# Reading a minibinder's interface with killer suppression protein

The starting design is a 66-residue minibinder that lays its second and third helices against a largely helical face of a bacterial killer suppression protein.

Target sequence: MDIIFKTKKFQKLCNSEVELIKKFGKTCARKIRARLDDLQAAETLEALRTLPGRCHGLKGDRKNQLSLDVEQPLRLIFEPSNLDIKRKNDGGLDWSSVNEIRVIGVEDTHD

Starting design: MEESLEEMEAELKALADDLGLPPEARRMFLRLLRKVRSGTGPAARRLRYNLRAYLAWLRRARREAA

Folding the sequences together gives this model.
């Protein structure tokens, strides 16, 4: 998928192995890179359903955002960046229609 | 034991069949394999490491489904 970043600061952080390790530690930094590599290699968000990381949508005010596990309790947060987000008949996000994402950051979602 | 890309590809295909992985996941794995074959240096080594981790995760999933 095409990946854009919400902030240049986080984009630069992800592009520097040294800085990523310094901020998150070696294990978490490795998992962050692995999740980004998966997101880039996937054609659509649908490919993530069967991969490690328990990719799932957030609830409430964040219902358009998704979470991937990194090192507990931290999550990699991202959202579809497609202009027209498609939904299924049940109101759920159509993951097969998502081919461009915006990476928001790493955070503890308490979920 | 050194695993070859050919061995990894064969095992990924077998695990994909056994687990019924969707076409999008299969295409993603093939894309990753192609990048490892065509690349050199740290990025290719990282992707090869990621593929090994996926194989281990898929092997575990097959055992749990049995």
């Amino acid at each position: 998928m095409d990946i854009i970043f919400k902030t240049k600061k986080f984009q630069k952080l992800c592009n520097s192995e040294v800085e990523l390790i310094k901020k998150f530690g070696k294990t978490c930094a490795r998992k962050i890179r692995a999740r980004l590599d998966d997101l880039q290699a996937a054609e659509t968000l649908e490919a993530l359903r069967t991969l490690p990381g328990r990719c799932h949508g957030l609830k409430g005010d964040r219902k358009n955002q998704l979470s991937l596990d990194v090192e507990q309790p931290l999550r990699l947060i991202f959202e579809p960046s497609n202009l027209d987000i498609k939904r299924k008949n049940d109101g759920g996000l159509d993951w097969s229609s998502v081919n461009e994402i915006r990476v928001i950051g790493v955070e503890d979602t308490h979920d | 034991m050194e695993e070859s890309l050919e061995e990894m590809e064969a095992e990924l295909k077998a695990l994909a069949d056994d687990l019924g992985l969707p076409p999008e996941a299969r295409r993603m794995f093939l894309r990753l394999l192609r990048k490892v074959r065509s690349g050199t240096g740290p990025a290719a080594r990282r992707l090869r490491y990621n593929l090994r981790a996926y194989l281990a995760w898929l092997r575990r999933a097959r055992r749990e489904a049995a």

On helix 2, Met28 rests against target Asp38, Ala41, Ala42 and Leu51, while Arg27 and Arg31 pair with target Glu43. On helix 3, Arg46 and Asn50 meet target Asp37, and Tyr54 and Trp57 lie against target Pro52. Residues belong to the binder unless marked as the target's. All structures and outcomes here are computed predictions, with no assay behind them.

## Around target Asp37, Asp38 and Leu51

Could M28F+N50R boost the binder's affinity? Yes, predicted binding rises sharply, and this variant becomes the current lead. Phe28 sets a larger, flatter side chain among the same neighbours as methionine. Arg50 trades a hydrogen bond to target Asp37 for a salt bridge with target Asp38, despite the positive target Arg35 nearby. Either change could supply the gain.

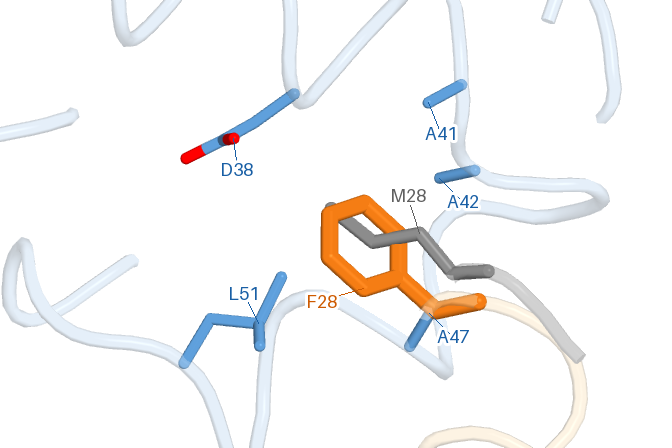
M28F, with the old side chain gray, the new one orange, and target residues including Asp38, Ala41 and Leu51 blue. The close-ups each come from a single predicted structure, whose polar contacts are dashed; the text follows the consensus of the predictions, so the two can differ.

Is E24D+F28I expected to enhance or reduce affinity? It is expected to reduce it greatly, and no reliable bound arrangement emerges. Aspartate shortens the side chain beside target Glu46 but keeps its like charge. Branched isoleucine may cover the patch around target Leu51 less well than a ring.

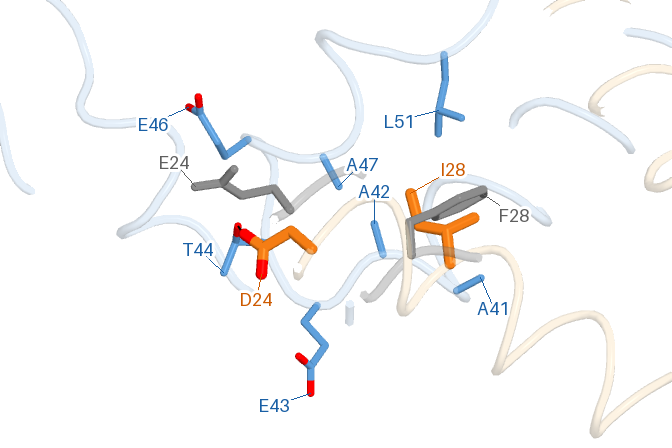
F28I+E24D beside target Ala41, Glu46, Ala47 and Leu51.

Does predicted binding get worse or better with A25G+F28L? Much worse, with the binder's placement left uncertain. Ala25 only grazes target Thr50, but glycine may loosen helix 2. Leucine keeps position 28 hydrophobic while giving up its aromatic face.

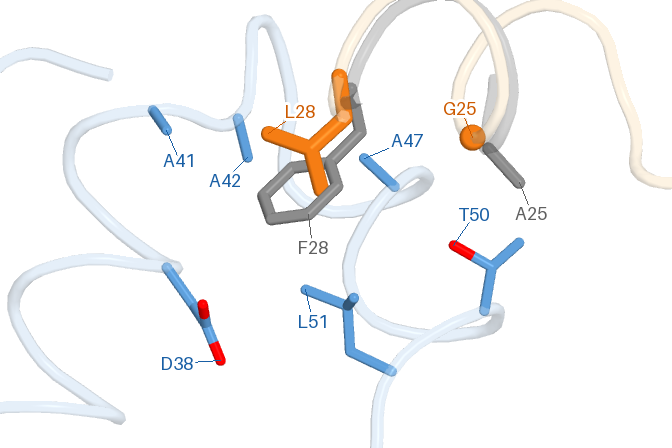
F28L+A25G near target Ala41, Thr50 and Leu51.

Could F28L+R46L strengthen binding? No, a large loss is predicted, again without a dependable complex. Besides removing the ring, this pair removes the charge that bridges Arg46 to target Asp37. The two leucine results cast suspicion on F28L, though neither isolates it.

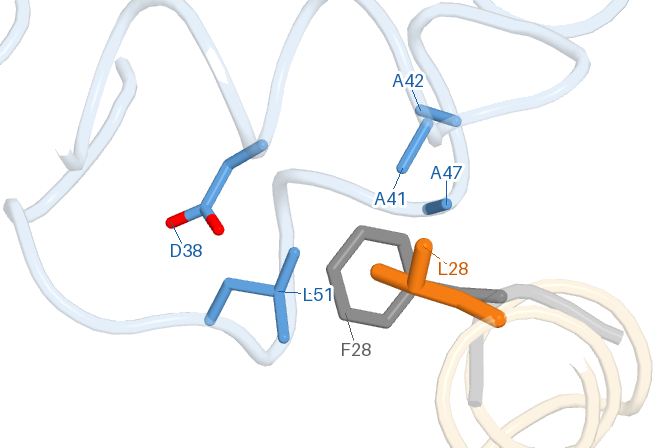
F28L among target Asp38, Ala41, Ala42 and Leu51.

Should we expect R46F+Y54M to raise or lower affinity? Expect a steep fall. Phenylalanine cannot form a salt bridge with target Asp37, and methionine lacks the ring that Tyr54 lays against target Asp38, Leu51 and Pro52. The modelled complex is too uncertain to show new contacts.

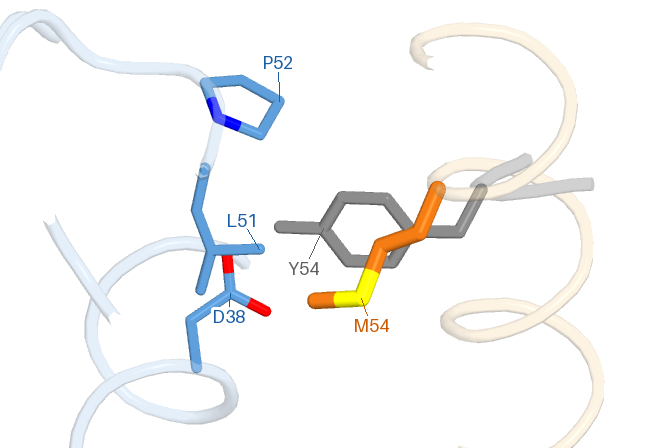
Y54M beside target Asp38, Leu51 and Pro52.

Can you tell whether A14E+Y54H makes predicted binding worse or better? Most likely neither, so the current lead stays. Position 14, on helix 1, has no lasting target contact in either form. His54 keeps the hydrogen bond to target Asp38 but loses tyrosine's packing, suggesting that a smaller ring is tolerable here.

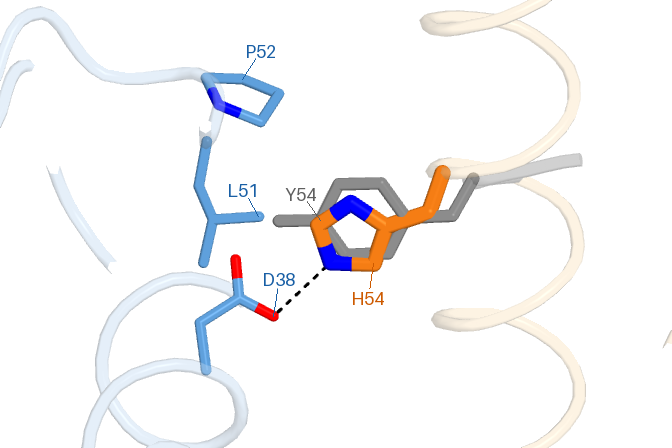
Y54H facing target Asp38, Leu51 and Pro52.

Could E24S+R46Y tighten binding? No, it is predicted to weaken it greatly. Ser24 removes a like charge near target Glu46 but hardly reaches that residue. Tyr46 offers target Asp37 a hydrogen bond in place of a salt bridge, plausibly a poor trade beside an acid. Packing also shifts toward target Thr50 and Leu51, while contacts with target Ala34, Asp37 and Ala41 are lost.

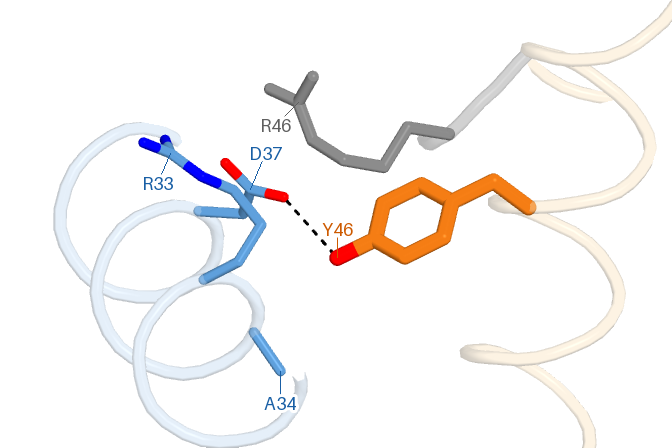
R46Y near target Arg33, Ala34 and Asp37.

## Helix 2 along target Ala41 and Glu43

Is R27E+F28M expected to enhance or reduce affinity? It is expected to reduce it sharply, leaving no convincing fit. Glu27 puts a negative charge where arginine pairs with target Glu43, which may turn attraction into repulsion. That prevents us from judging the return to Met28 separately.

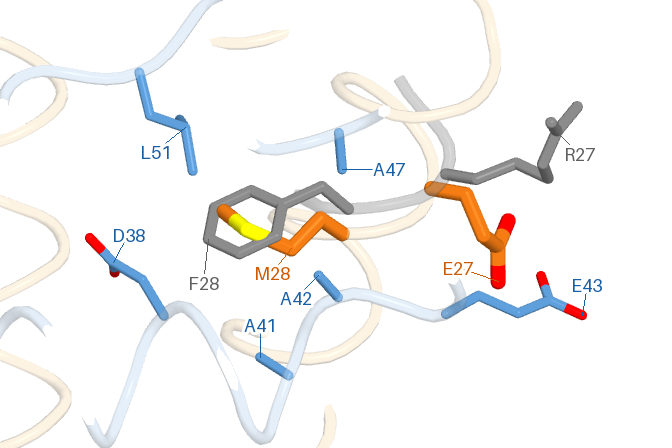
F28M+R27E beside target Ala41, Glu43 and Leu51.

Is modelled binding worse or better with F28Y+L32M? Much worse. Met32 touches target Ala41 as leucine does. Tyr28 gains a hydrogen bond to target Asp38 but leaves target Ala42, and Tyr54 loses its contacts with that aspartate. The added hydroxyl may disturb a close fit, and a new hydrogen bond evidently guarantees no gain.

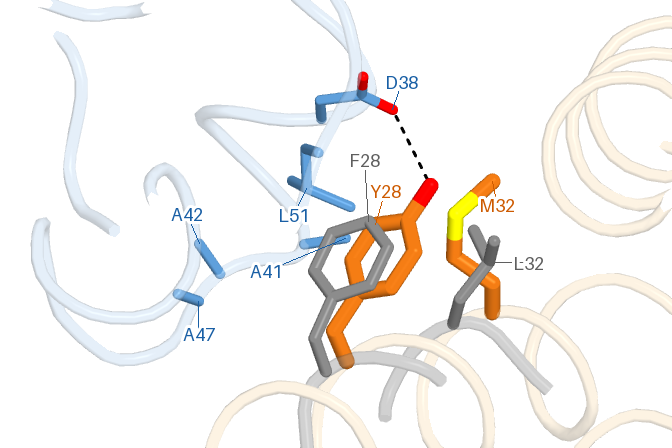
F28Y+L32M among target Asp38, Ala41, Ala42 and Leu51.

Could K35M+P42K boost affinity? Yes, predicted binding improves, and both changes join the current lead. Met35 keeps lysine's contact with target Ala41 and also lies against target Gln40. On helix 3, Lys42 forms a salt bridge with target Glu17, where proline has no consistent partner. Both widen the interface, so either may contribute.

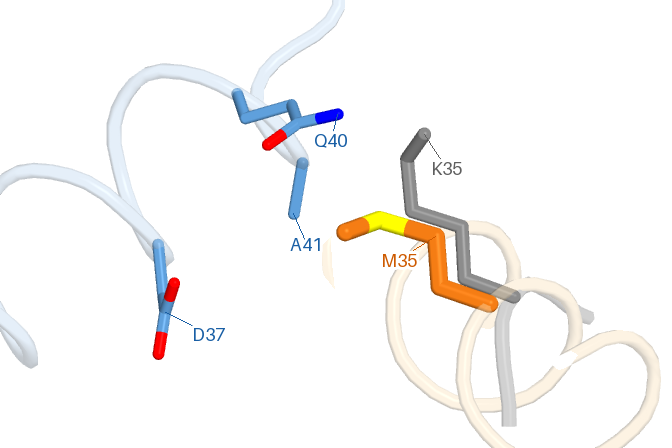
K35M near target Asp37, Gln40 and Ala41.

## From target Asp37 to Pro52

Would you expect A25V+Y54F to enhance or reduce affinity? It is expected to enhance it, and this variant becomes the current lead. Val25 settles against target Thr50, which alanine only brushes, while Pro22 loses that contact. Phe54 keeps the ring's packing without the hydrogen bond to target Asp38, and Trp57 now touches target Leu51. Better nonpolar contact may explain the gain, and the hydroxyl appears dispensable.

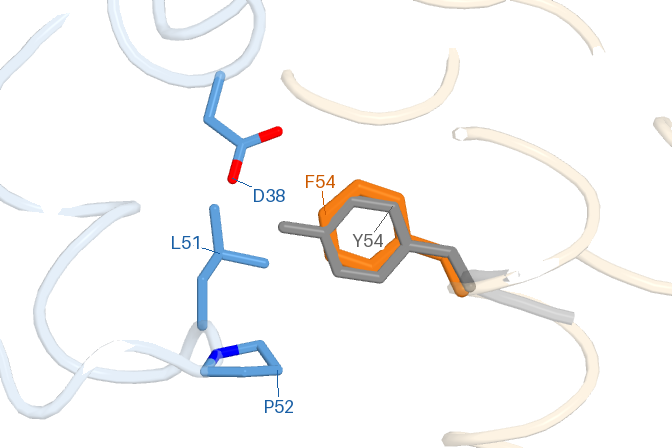
Y54F against target Asp38, Leu51 and Pro52.

Does L32F+A43R make computed binding worse or better? Most likely neither, and the changes are not kept. Phe32 reaches target Asp37 as well as Ala41, Arg43 merely skims target Gln40, and Phe54 loses touch with target Leu51. These shifts may cancel out.

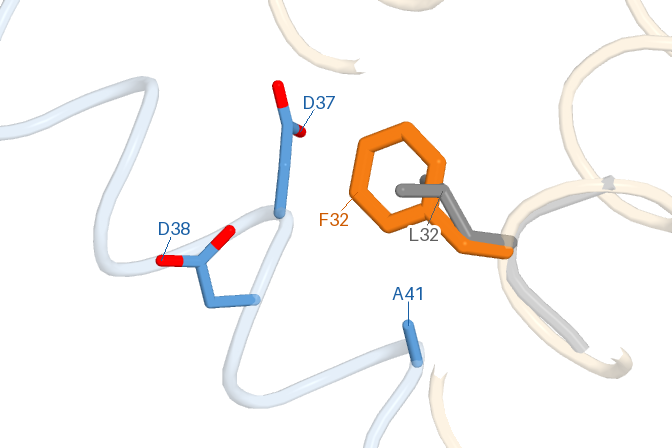
L32F beside target Asp37, Asp38 and Ala41.

Could R50I+F54N improve binding? No, the prediction is far weaker, with no trustworthy placement. Isoleucine cannot replace the Arg50 salt bridge to target Asp38, and small, polar asparagine seems ill suited to target Leu51 and Pro52.

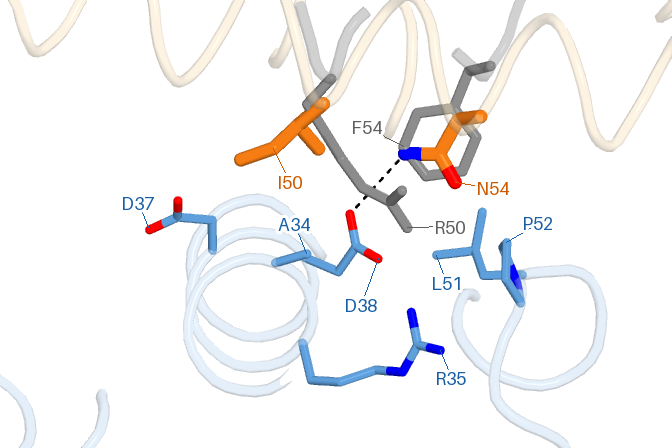
R50I+F54N near target Ala34, Asp38, Leu51 and Pro52.

## Helix 2 and the following loop

Is L32F+G39S expected to raise or lower affinity? It is expected to lower it greatly, and the bound arrangement becomes doubtful. The contacts do not explain this, since Gly39 has no steady target partner. Because Phe32 is tolerated alongside A43R, one inference is that the loop needs glycine's backbone freedom.

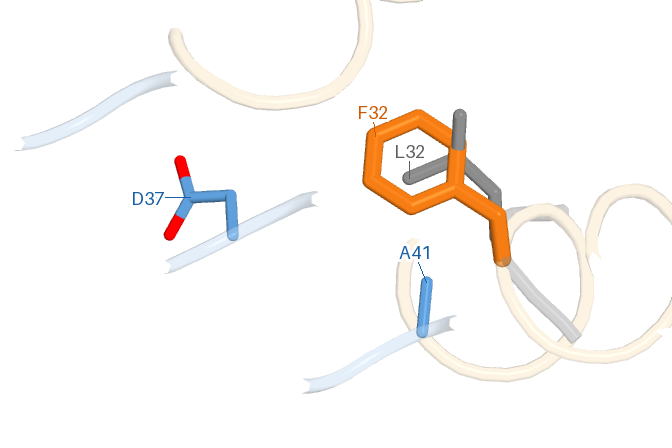
L32F near target Asp37 and Ala41, with the variant laid onto the earlier design's pose.

Can you tell whether predicted binding gets worse or better with R27K+R31Y? Much worse, and the binder cannot be placed reliably. Lysine keeps the charge that pairs with target Glu43 but has less reach. Tyrosine may fit poorly where Arg31 lies along target Glu43 and hydrogen-bonds to the backbone of target Ala41.

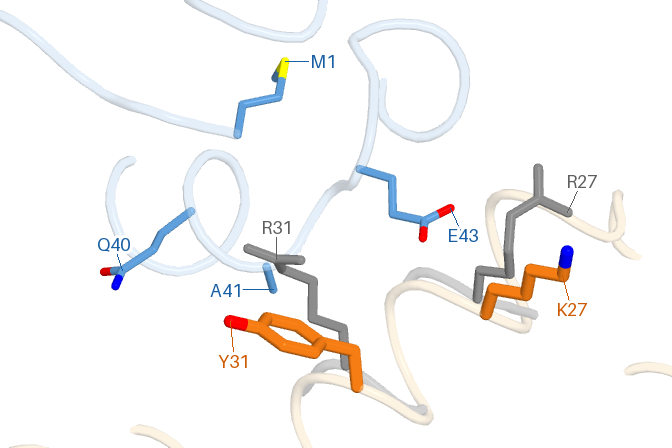
R31Y+R27K near target Gln40, Ala41 and Glu43, with the variant laid onto the earlier design's pose.

Could R31K+L32F boost affinity? No, predicted binding stays about level, and the current lead stands. Lys31 still touches target Ala41 but loses the backbone hydrogen bond and the contact with target Glu43. Phe32 again reaches target Asp37. Either those losses matter little, or the larger ring offsets them.

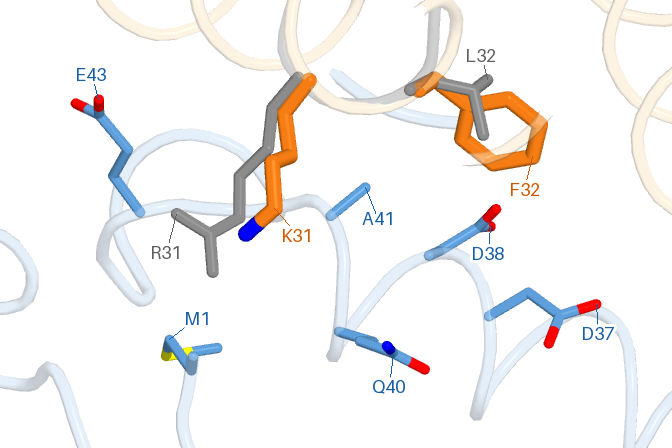
R31K+L32F beside target Asp37, Ala41 and Glu43.

## The whole interface

The best design carries A25V+M28F+K35M+P42K+N50R+Y54F. Its interface is confidently modelled, and it is predicted to bind far better than the start.

Final design: MEESLEEMEAELKALADDLGLPPEVRRFFLRLLRMVRSGTGKAARRLRYRLRAFLAWLRRARREAA

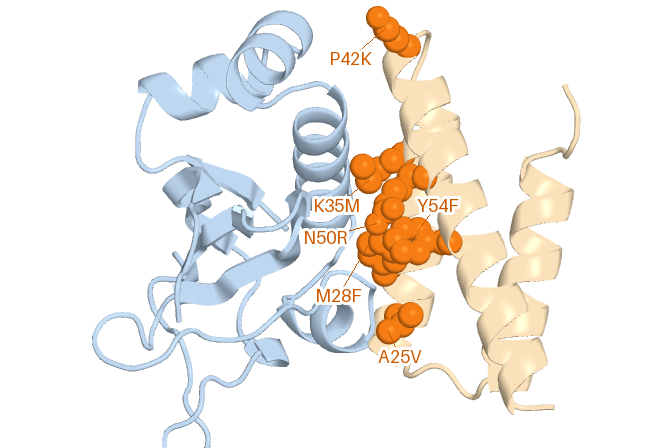
The final complex, with the target pale blue, the binder pale orange and side chains that differ from the start as orange spheres.

The predictions favor a nonpolar centre: phenylalanine at 28 against target Ala41, Ala42 and Leu51, with an aromatic ring at 54 and Trp57 beside target Leu51 and Pro52. Val25 and Met35 extend the packing to target Thr50 and Gln40. Around this centre, they favor positive side chains facing the target's acids: Arg27 for Glu43, Lys42 for Glu17, Arg46 for Asp37 and Arg50 for Asp38. Position 31 appears to suit a long, basic side chain, and leucine suffices at 32.

Because the changes come in pairs, each preference remains an inference. With that caution, the predictions argue against replacing Phe28, removing the positive charge at 27, 46 or 50, giving up the ring at 54, placing tyrosine at 31, putting glycine into helix 2, or replacing the loop's Gly39.